# Fitting a minibinder to a bacterial metal-sensitive repressor

The surface this binder covers is mostly helical: a stretch of leucine, methionine, isoleucine, valine and alanine side chains, interspersed with charged residues. It belongs to a bacterial metal-sensitive transcriptional repressor, and the 90-residue binder meets it chiefly with its second, third and fourth helices. Nothing here is measured, as all structures and effects on binding are computed.

Target sequence: MGAGHGYIGDKDDYLKRLRRIEGQIRGLQRMVEQEQYCIDILTQVSAATKALRSVALGLLDAHMAHCLVQAAAAGGEEADQKVREASDAIARLLRS

Starting binder: MSEKRKKVKEMFKKLFDKHVGNEDFDEDEFVEDAEKFIEEVHEKFGISKEAIASILAAIFMFYKIFGLTKEEAAELFARYVENYLKIVSQ

The predicted pose of the binder on its target:
Amino acid sequence: MGAGHGYIGDKDDYLKRLRRIEGQIRGLQRMVEQEQYCIDILTQVSAATKALRSVALGLLDAHMAHCLVQAAAAGGEEADQKVREASDAIARLLRS
Amino acid sequence: MSEKRKKVKEMFKKLFDKHVGNEDFDEDEFVEDAEKFIEEVHEKFGISKEAIASILAAIFMFYKIFGLTKEEAAELFARYVENYLKIVSQ
Repeated sequence: MGAGHGYIGDKDDYLKRLRRIEGQIRGLQRMVEQEQYCIDILTQVSAATKALRSVALGLLDAHMAHCLVQAAAAGGEEADQKVREASDAIARLLRS
Repeated sequence: MSEKRKKVKEMFKKLFDKHVGNEDFDEDEFVEDAEKFIEEVHEKFGISKEAIASILAAIFMFYKIFGLTKEEAAELFARYVENYLKIVSQ
């Protein structure tokens, strides 16, 4: 009954966070134009990356909330085949 | 709930530690260990094997795209397991 992870996925919240990241990217453009020290620029790249990563986590949470509801409803017939397929896909992902 | 969370994180970390970031990554060994992990979590906590597999896939996809520390990955795993358990325990 509890609310899922969809609260982080609120459209207005995502847009607000993306606008902040947009500002961070504009700041990076100015730093490059001004030929600032590359370590200072890399620090700002790291910050922007972390901000985007946080948005991506929110999207993943919203997606998983949906998928877990579907899995709970499905009943699990022939789960072993799907488990093997998922395990194979993950292994290929990790190898690459 | 807190006890289950700690146990699930511990089990996930063992899988992660053995295989992730290893220069000698063995796909077949990972598949065997992942299937055993899914079975064990299912048996111990009553969580659908499909749910566990989906959670693993999501976490490792995110890890590959953005990176995750072991602790971050384990925390995500535990959080999604908790979410599943809340859904089914209505």

Each variant makes one or two swaps in the binder and is compared with the parent sequence, the best design up to that point.

## Variant 1

Problem. Are glutamate 50 to threonine and phenylalanine 62 to valine, both in helix 3, predicted to improve on the parent sequence?

Solution. No, they are a step backward. Binder Glu50 forms a salt bridge with target Lys82, which threonine only grazes. Binder Phe62 lies against target Arg53, Ala56, Leu57 and Leu60, whereas valine reaches only Leu60. Binder Gly67 also loses its backbone hydrogen bond to target Arg53. Shrinking the ring is a plausible cause, but the swaps are not separated.

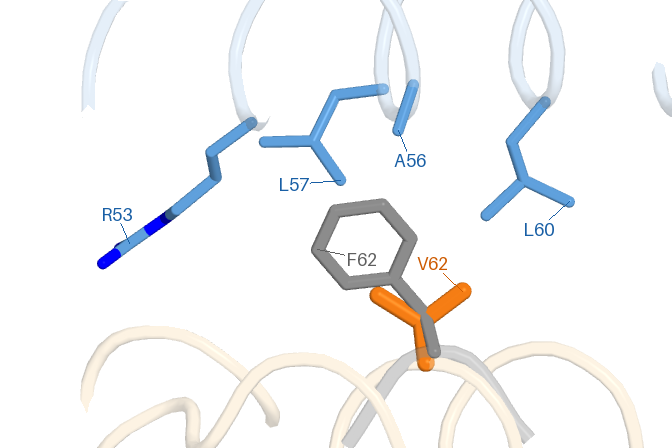
Phenylalanine 62 to valine beside target Arg53, Ala56, Leu57 and Leu60, with the old side chain gray, the new one orange and target residues blue. Only one of the repeated predictions is pictured each time, with dashes for its possible hydrogen bonds; a bond that most other predictions lack is treated as absent in the text.

## Variant 2

Problem. After leucine 76 to alanine and tyrosine 84 to histidine, both in helix 4, does predicted binding go down?

Solution. Yes, sharply, and no reliable bound arrangement emerges. In the parent sequence, binder Leu76 rests on target Leu57, and binder Tyr84 covers target Leu68, Ala71 and Ala72. Both replacements are smaller and less hydrophobic, so either or both could undermine this helix's fit.

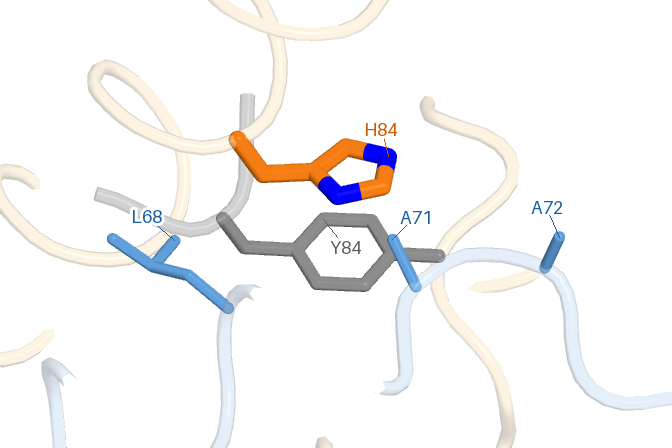
Tyrosine 84 to histidine, with target Leu68, Ala71 and Ala72.

## Variant 3

Problem. Do glutamate 50 to asparagine and lysine 64 to threonine, in helix 3, reduce the modelled hold on the target?

Solution. No, it is about the same. Binder Asn50 touches target Ala79 in place of the Lys82 salt bridge. Binder Thr64 keeps the lysine's contact with target Leu93 but not its hydrogen bond to the Ser96 backbone. Both polar links appear dispensable, which points suspicion toward Val62 in variant 1.

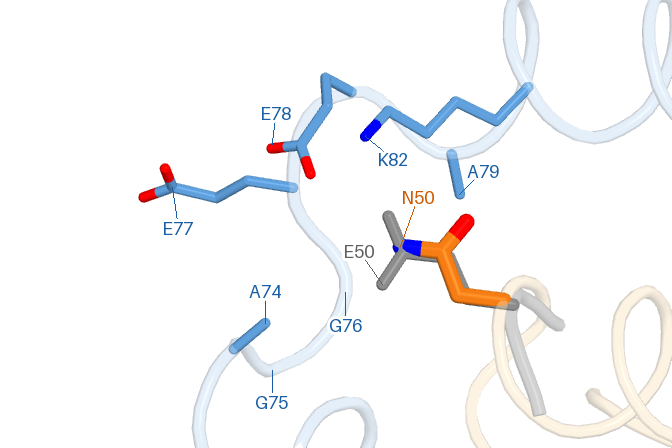
Glutamate 50 to asparagine, with target residues including Ala79 and Lys82.

## Variant 4

Problem. How does phenylalanine 62 to tyrosine alter predicted recognition of the target?

Solution. Recognition is essentially unchanged. The ring still covers target Arg53, Ala56, Leu57 and Leu60, and tyrosine adds a hydrogen bond to the Arg53 backbone. That bond may merely repay the cost of taking a hydroxyl out of water.

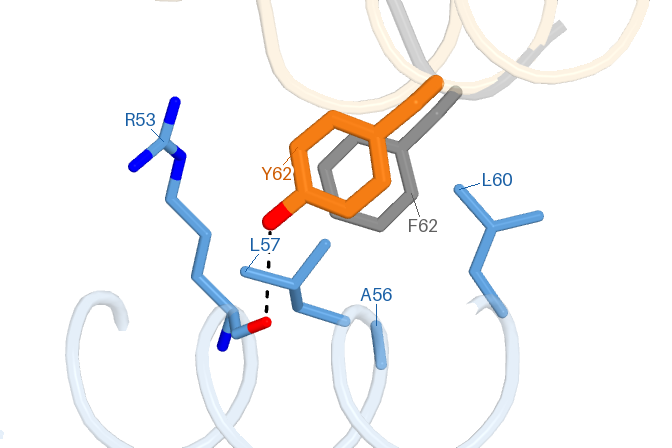
Phenylalanine 62 to tyrosine, with target Arg53, Ala56, Leu57 and Leu60.

## Variant 5

Problem. Is alanine 58 to proline, in helix 3, expected to leave the target more firmly bound?

Solution. No, about as firmly. Proline touches target Met64 as alanine does, and binder Ile55 now reaches that methionine too. Proline often disrupts helices, but this compact, nonpolar residue seems tolerated here.

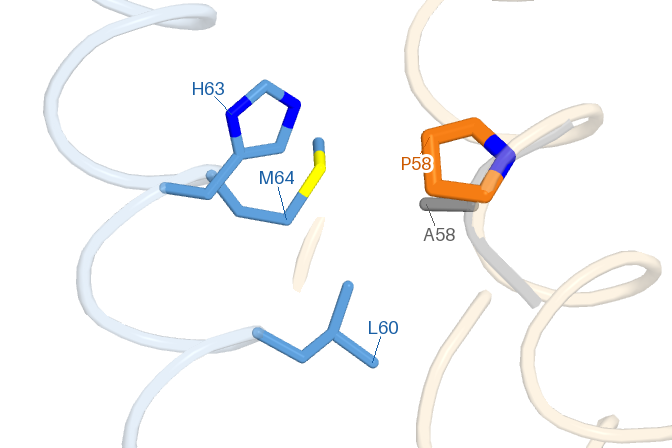
Alanine 58 to proline, with target Leu60, His63 and Met64.

## Variant 6

Problem. Does tyrosine 84 to lysine improve predicted binding, or is it a liability?

Solution. It is a liability. Lysine touches target Leu68 and hydrogen-bonds to its backbone, but leaves Ala71 and Ala72 uncovered. Binder Ile87 also loses contact with target Leu68. A flexible, charged chain is probably a poor substitute for a broad ring on this nonpolar patch.

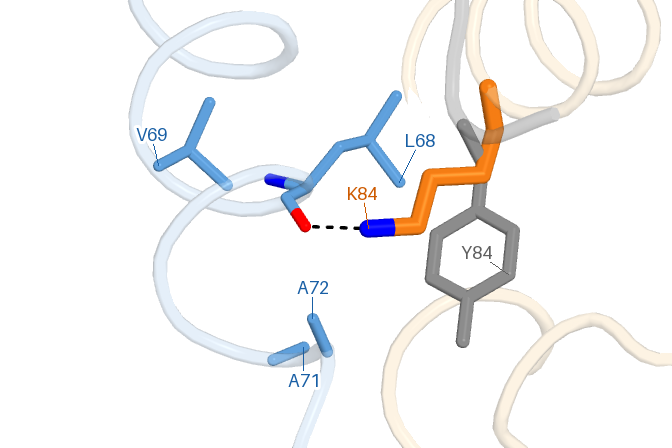
Tyrosine 84 to lysine, with target Leu68, Val69, Ala71 and Ala72.

## Variant 7

Problem. Is glutamate 27 to lysine, in helix 2, a predicted improvement on the parent sequence?

Solution. No, the two are roughly equal. Binder Glu27 touches target Ala91 and forms a salt bridge with Arg95, while lysine keeps only the Ala91 contact. Since even reversing the charge is tolerated, that bridge probably contributes little.

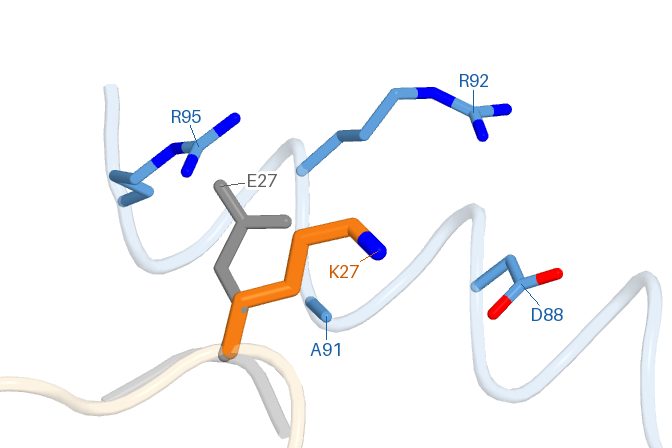
Glutamate 27 to lysine, with target Asp88, Ala91, Arg92 and Arg95.

## Variant 8

Problem. After lysine 4 to isoleucine, in helix 1, does computed binding fall?

Solution. No, it rises, and Ile4 joins the parent sequence. Neither side chain makes lasting contact with the target. Binder Val31 gains a contact with target Asp88, but that also appears in variants 1 and 6, which fare worse. The contacts do not explain this gain.

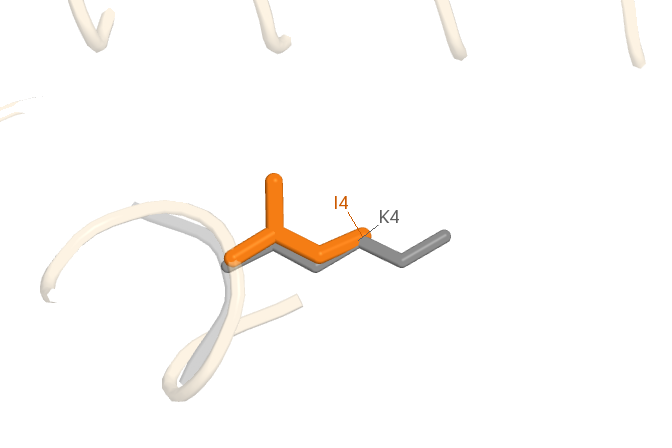
Lysine 4 to isoleucine, with no target residue close enough to be drawn.

## Variant 9

Problem. Does leucine 56 to alanine, in helix 3, loosen the predicted hold on the target?

Solution. Yes, the hold is reduced. Both side chains only brush target Ile90, although binder Ala58 loses contact with target Leu60. The leucine may matter by supporting the binder's own fold, keeping helix 3 in position.

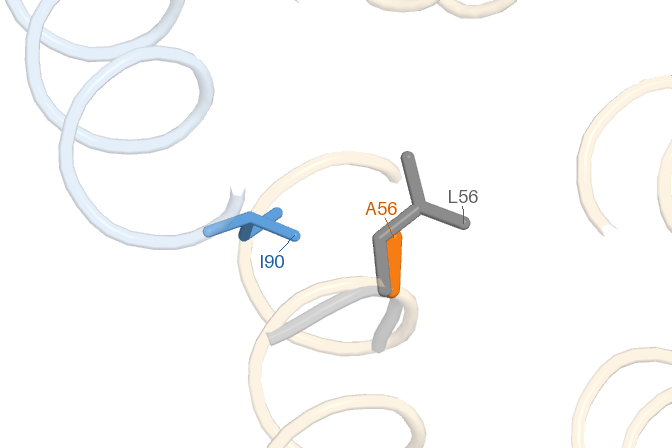
Leucine 56 to alanine, with target Ile90.

## Variant 10

Problem. How do isoleucine 38 to asparagine, in helix 2, and arginine 79 to methionine, in helix 4, alter modelled recognition?

Solution. Recognition worsens. Binder Asn38 still meets target Val83, but puts a polar amide against a hydrophobic side chain. Binder Met79 cannot form the arginine's salt bridge with target Asp61 and scarcely reaches it. Either mismatch could be responsible.

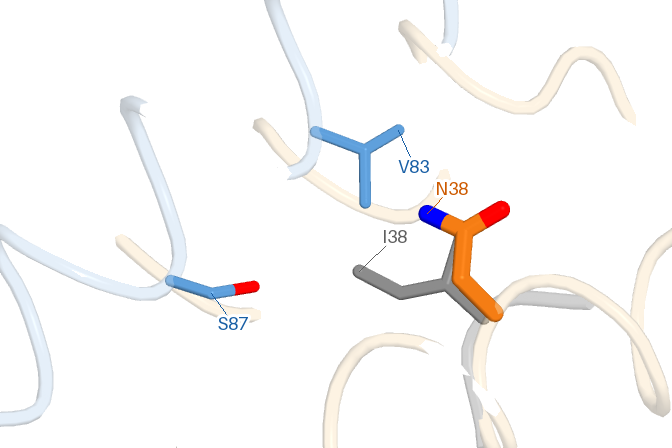
Isoleucine 38 to asparagine, with target Val83 and Ser87.

## Variant 11

Problem. Does asparagine 83 to methionine, in helix 4, leave the target more firmly bound in the prediction?

Solution. Yes, more firmly, and Met83 is carried forward. Asparagine only skims target Leu68, whereas methionine settles against Met64, Ala65 and Leu68. Binder Ile55 also gains target Met64, while binder Tyr84 loses target Ala71. A longer, flexible, hydrophobic chain probably fills space that the amide leaves open.

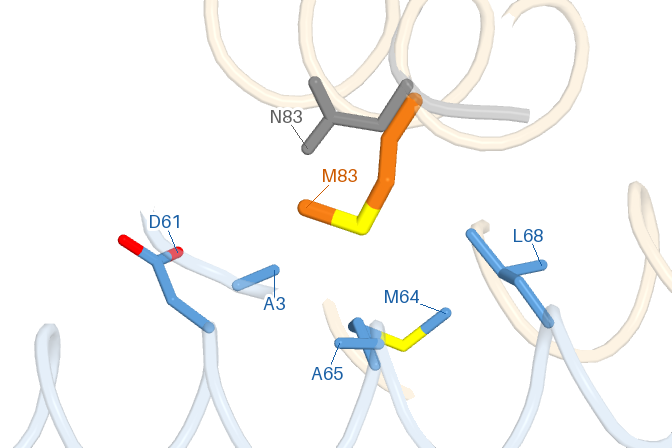
Asparagine 83 to methionine, with target residues including Met64, Ala65 and Leu68.

## Variant 12

Problem. Is glutamate 27 to tyrosine expected to help binding or hinder it?

Solution. Neither; it is about neutral. Tyrosine gives up the salt bridge to target Arg95, lies against Ala91, Arg92 and Arg95, and hydrogen-bonds to Asp88. Extra contact with these mostly charged residues seems to buy little.

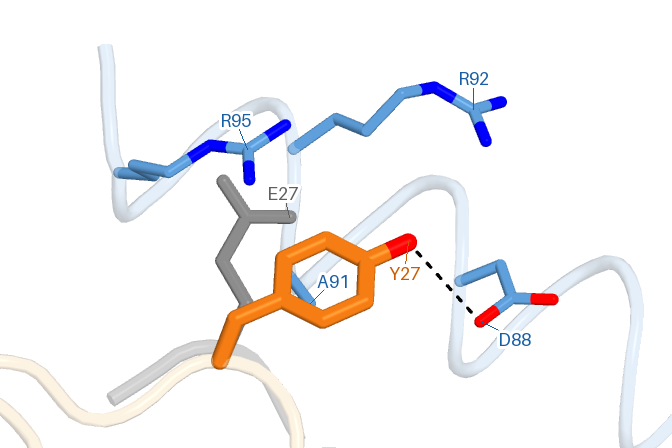
Glutamate 27 to tyrosine, with target Asp88, Ala91, Arg92 and Arg95.

## Variant 13

Problem. Is valine 31 to isoleucine, in helix 2, predicted to surpass the parent sequence?

Solution. No, it comes out roughly equal. Both side chains touch target Ser87 and Asp88, and isoleucine trades Arg84 for Ala91. The added carbon appears to shift the contact without improving the fit.

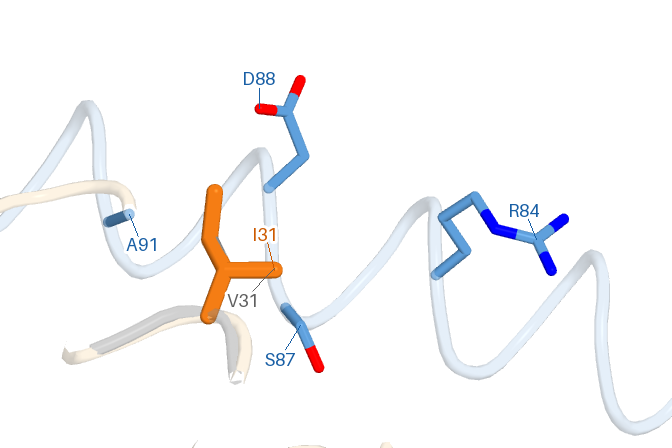
Valine 31 to isoleucine, with target Arg84, Ser87, Asp88 and Ala91.

## Variant 14

Problem. After glutamate 27 to glutamine, does predicted binding drop?

Solution. No, it stays about level. Glutamine touches target Ala91 and Arg92, and a hydrogen bond to Arg95 replaces the salt bridge. Acidic, basic, aromatic and amide side chains all perform alike here, suggesting a permissive position.

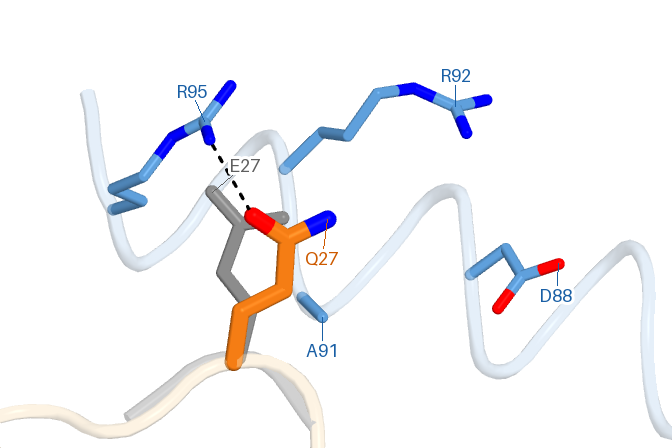
Glutamate 27 to glutamine, with target Asp88, Ala91, Arg92 and Arg95.

## Variant 15

Problem. Do glutamate 27 to serine and tyrosine 80 to arginine, the latter in helix 4, reduce the computed hold?

Solution. Yes, severely, leaving no dependable placement for the binder. Binder Tyr80 lies against target Leu60, Asp61 and Met64 and hydrogen-bonds to Asp61. Arginine could pair with the aspartate, but would bring charge to a largely hydrophobic site. Given the tolerance at binder position 27, Arg80 is the likelier cause, though neither swap is tested alone.

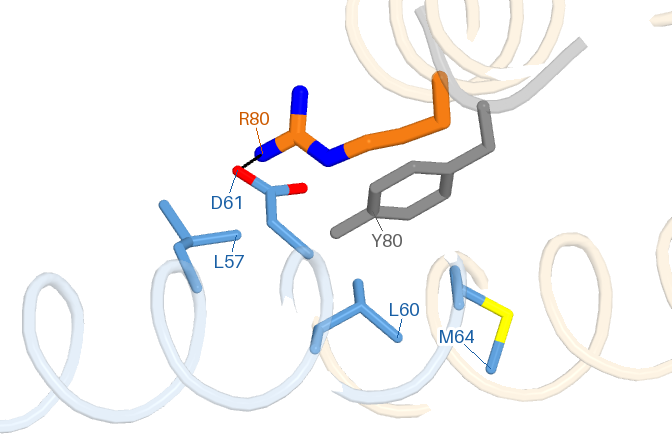
Tyrosine 80 to arginine, with target Leu57, Leu60, Asp61 and Met64.

## Variant 16

Problem. How do alanine 58 to glycine and isoleucine 65 to glutamine, both in helix 3, alter predicted recognition?

Solution. Recognition improves, and both swaps enter the parent sequence. Binder Ala58 rests on target Leu60 and Met64, which glycine hardly reaches, and binder Met83 also loses target Met64. Binder position 65 has no persistent target contact before or after. These contacts do not account for the gain, and neither swap can claim it alone.

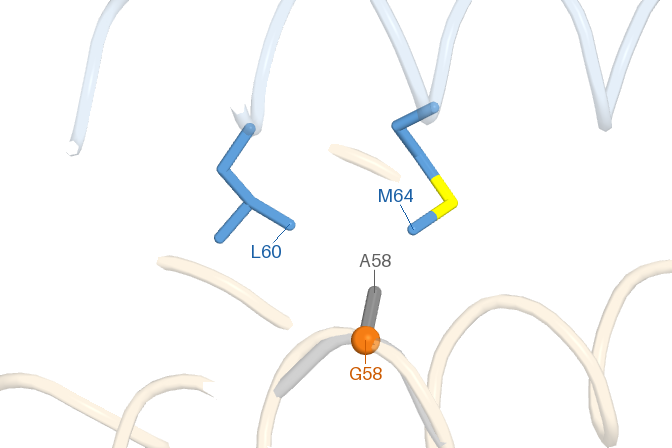
Alanine 58 to glycine, with target Leu60 and Met64.

## Variant 17

Problem. Is tyrosine 84 to leucine expected to leave the target more firmly bound?

Solution. No, less firmly. Leucine touches target Leu68 and Ala72 just as tyrosine does, but binder Lys49, Glu50 and Ile55 lose contact with target Val83, Ala71 and Met64, respectively. Together with variant 6, this suggests that hydrophobicity is not enough and the tyrosine's size or shape matters.

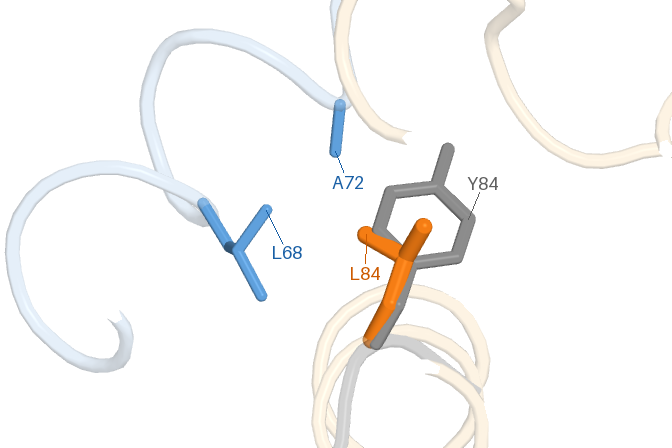
Tyrosine 84 to leucine, with target Leu68 and Ala72.

## The resulting design

The overall best is variant 16, carrying lysine 4 to isoleucine, alanine 58 to glycine, isoleucine 65 to glutamine and asparagine 83 to methionine. It is predicted to bind far better than the starting design, with a confidently modelled interface.

Final binder: MSEIRKKVKEMFKKLFDKHVGNEDFDEDEFVEDAEKFIEEVHEKFGISKEAIASILAGIFMFYKQFGLTKEEAAELFARYVEMYLKIVSQ

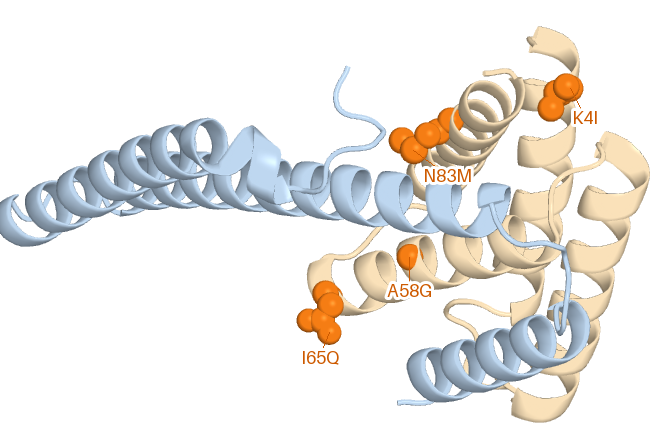
The whole final complex, with the target pale blue, the binder pale orange and side chains that differ from the start as orange spheres.

## What this target wants

The predictions favor broad hydrophobic coverage of the target from Leu57 to Ala72. On the binder, that means an aromatic ring at 62, methionine at 83 and tyrosine at 84. Paired swaps also support keeping binder Leu76 and Tyr80 there, along with Arg79 opposite target Asp61 and Ile38 against target Val83. Binder Phe25, Phe30 and Phe60 cover the patch around target Leu94, though their importance is untested.

Binder position 27 accepts varied chemistry, 31 takes valine or isoleucine, and the polar links from 50 and 64 appear optional. Ile4, Leu56 and the Gly58 and Gln65 pair are favored despite little direct contact. The predictions argue against shrinking the large hydrophobic side chains, putting charged or polar groups in their place, and assuming that an extra hydrogen bond makes a better design.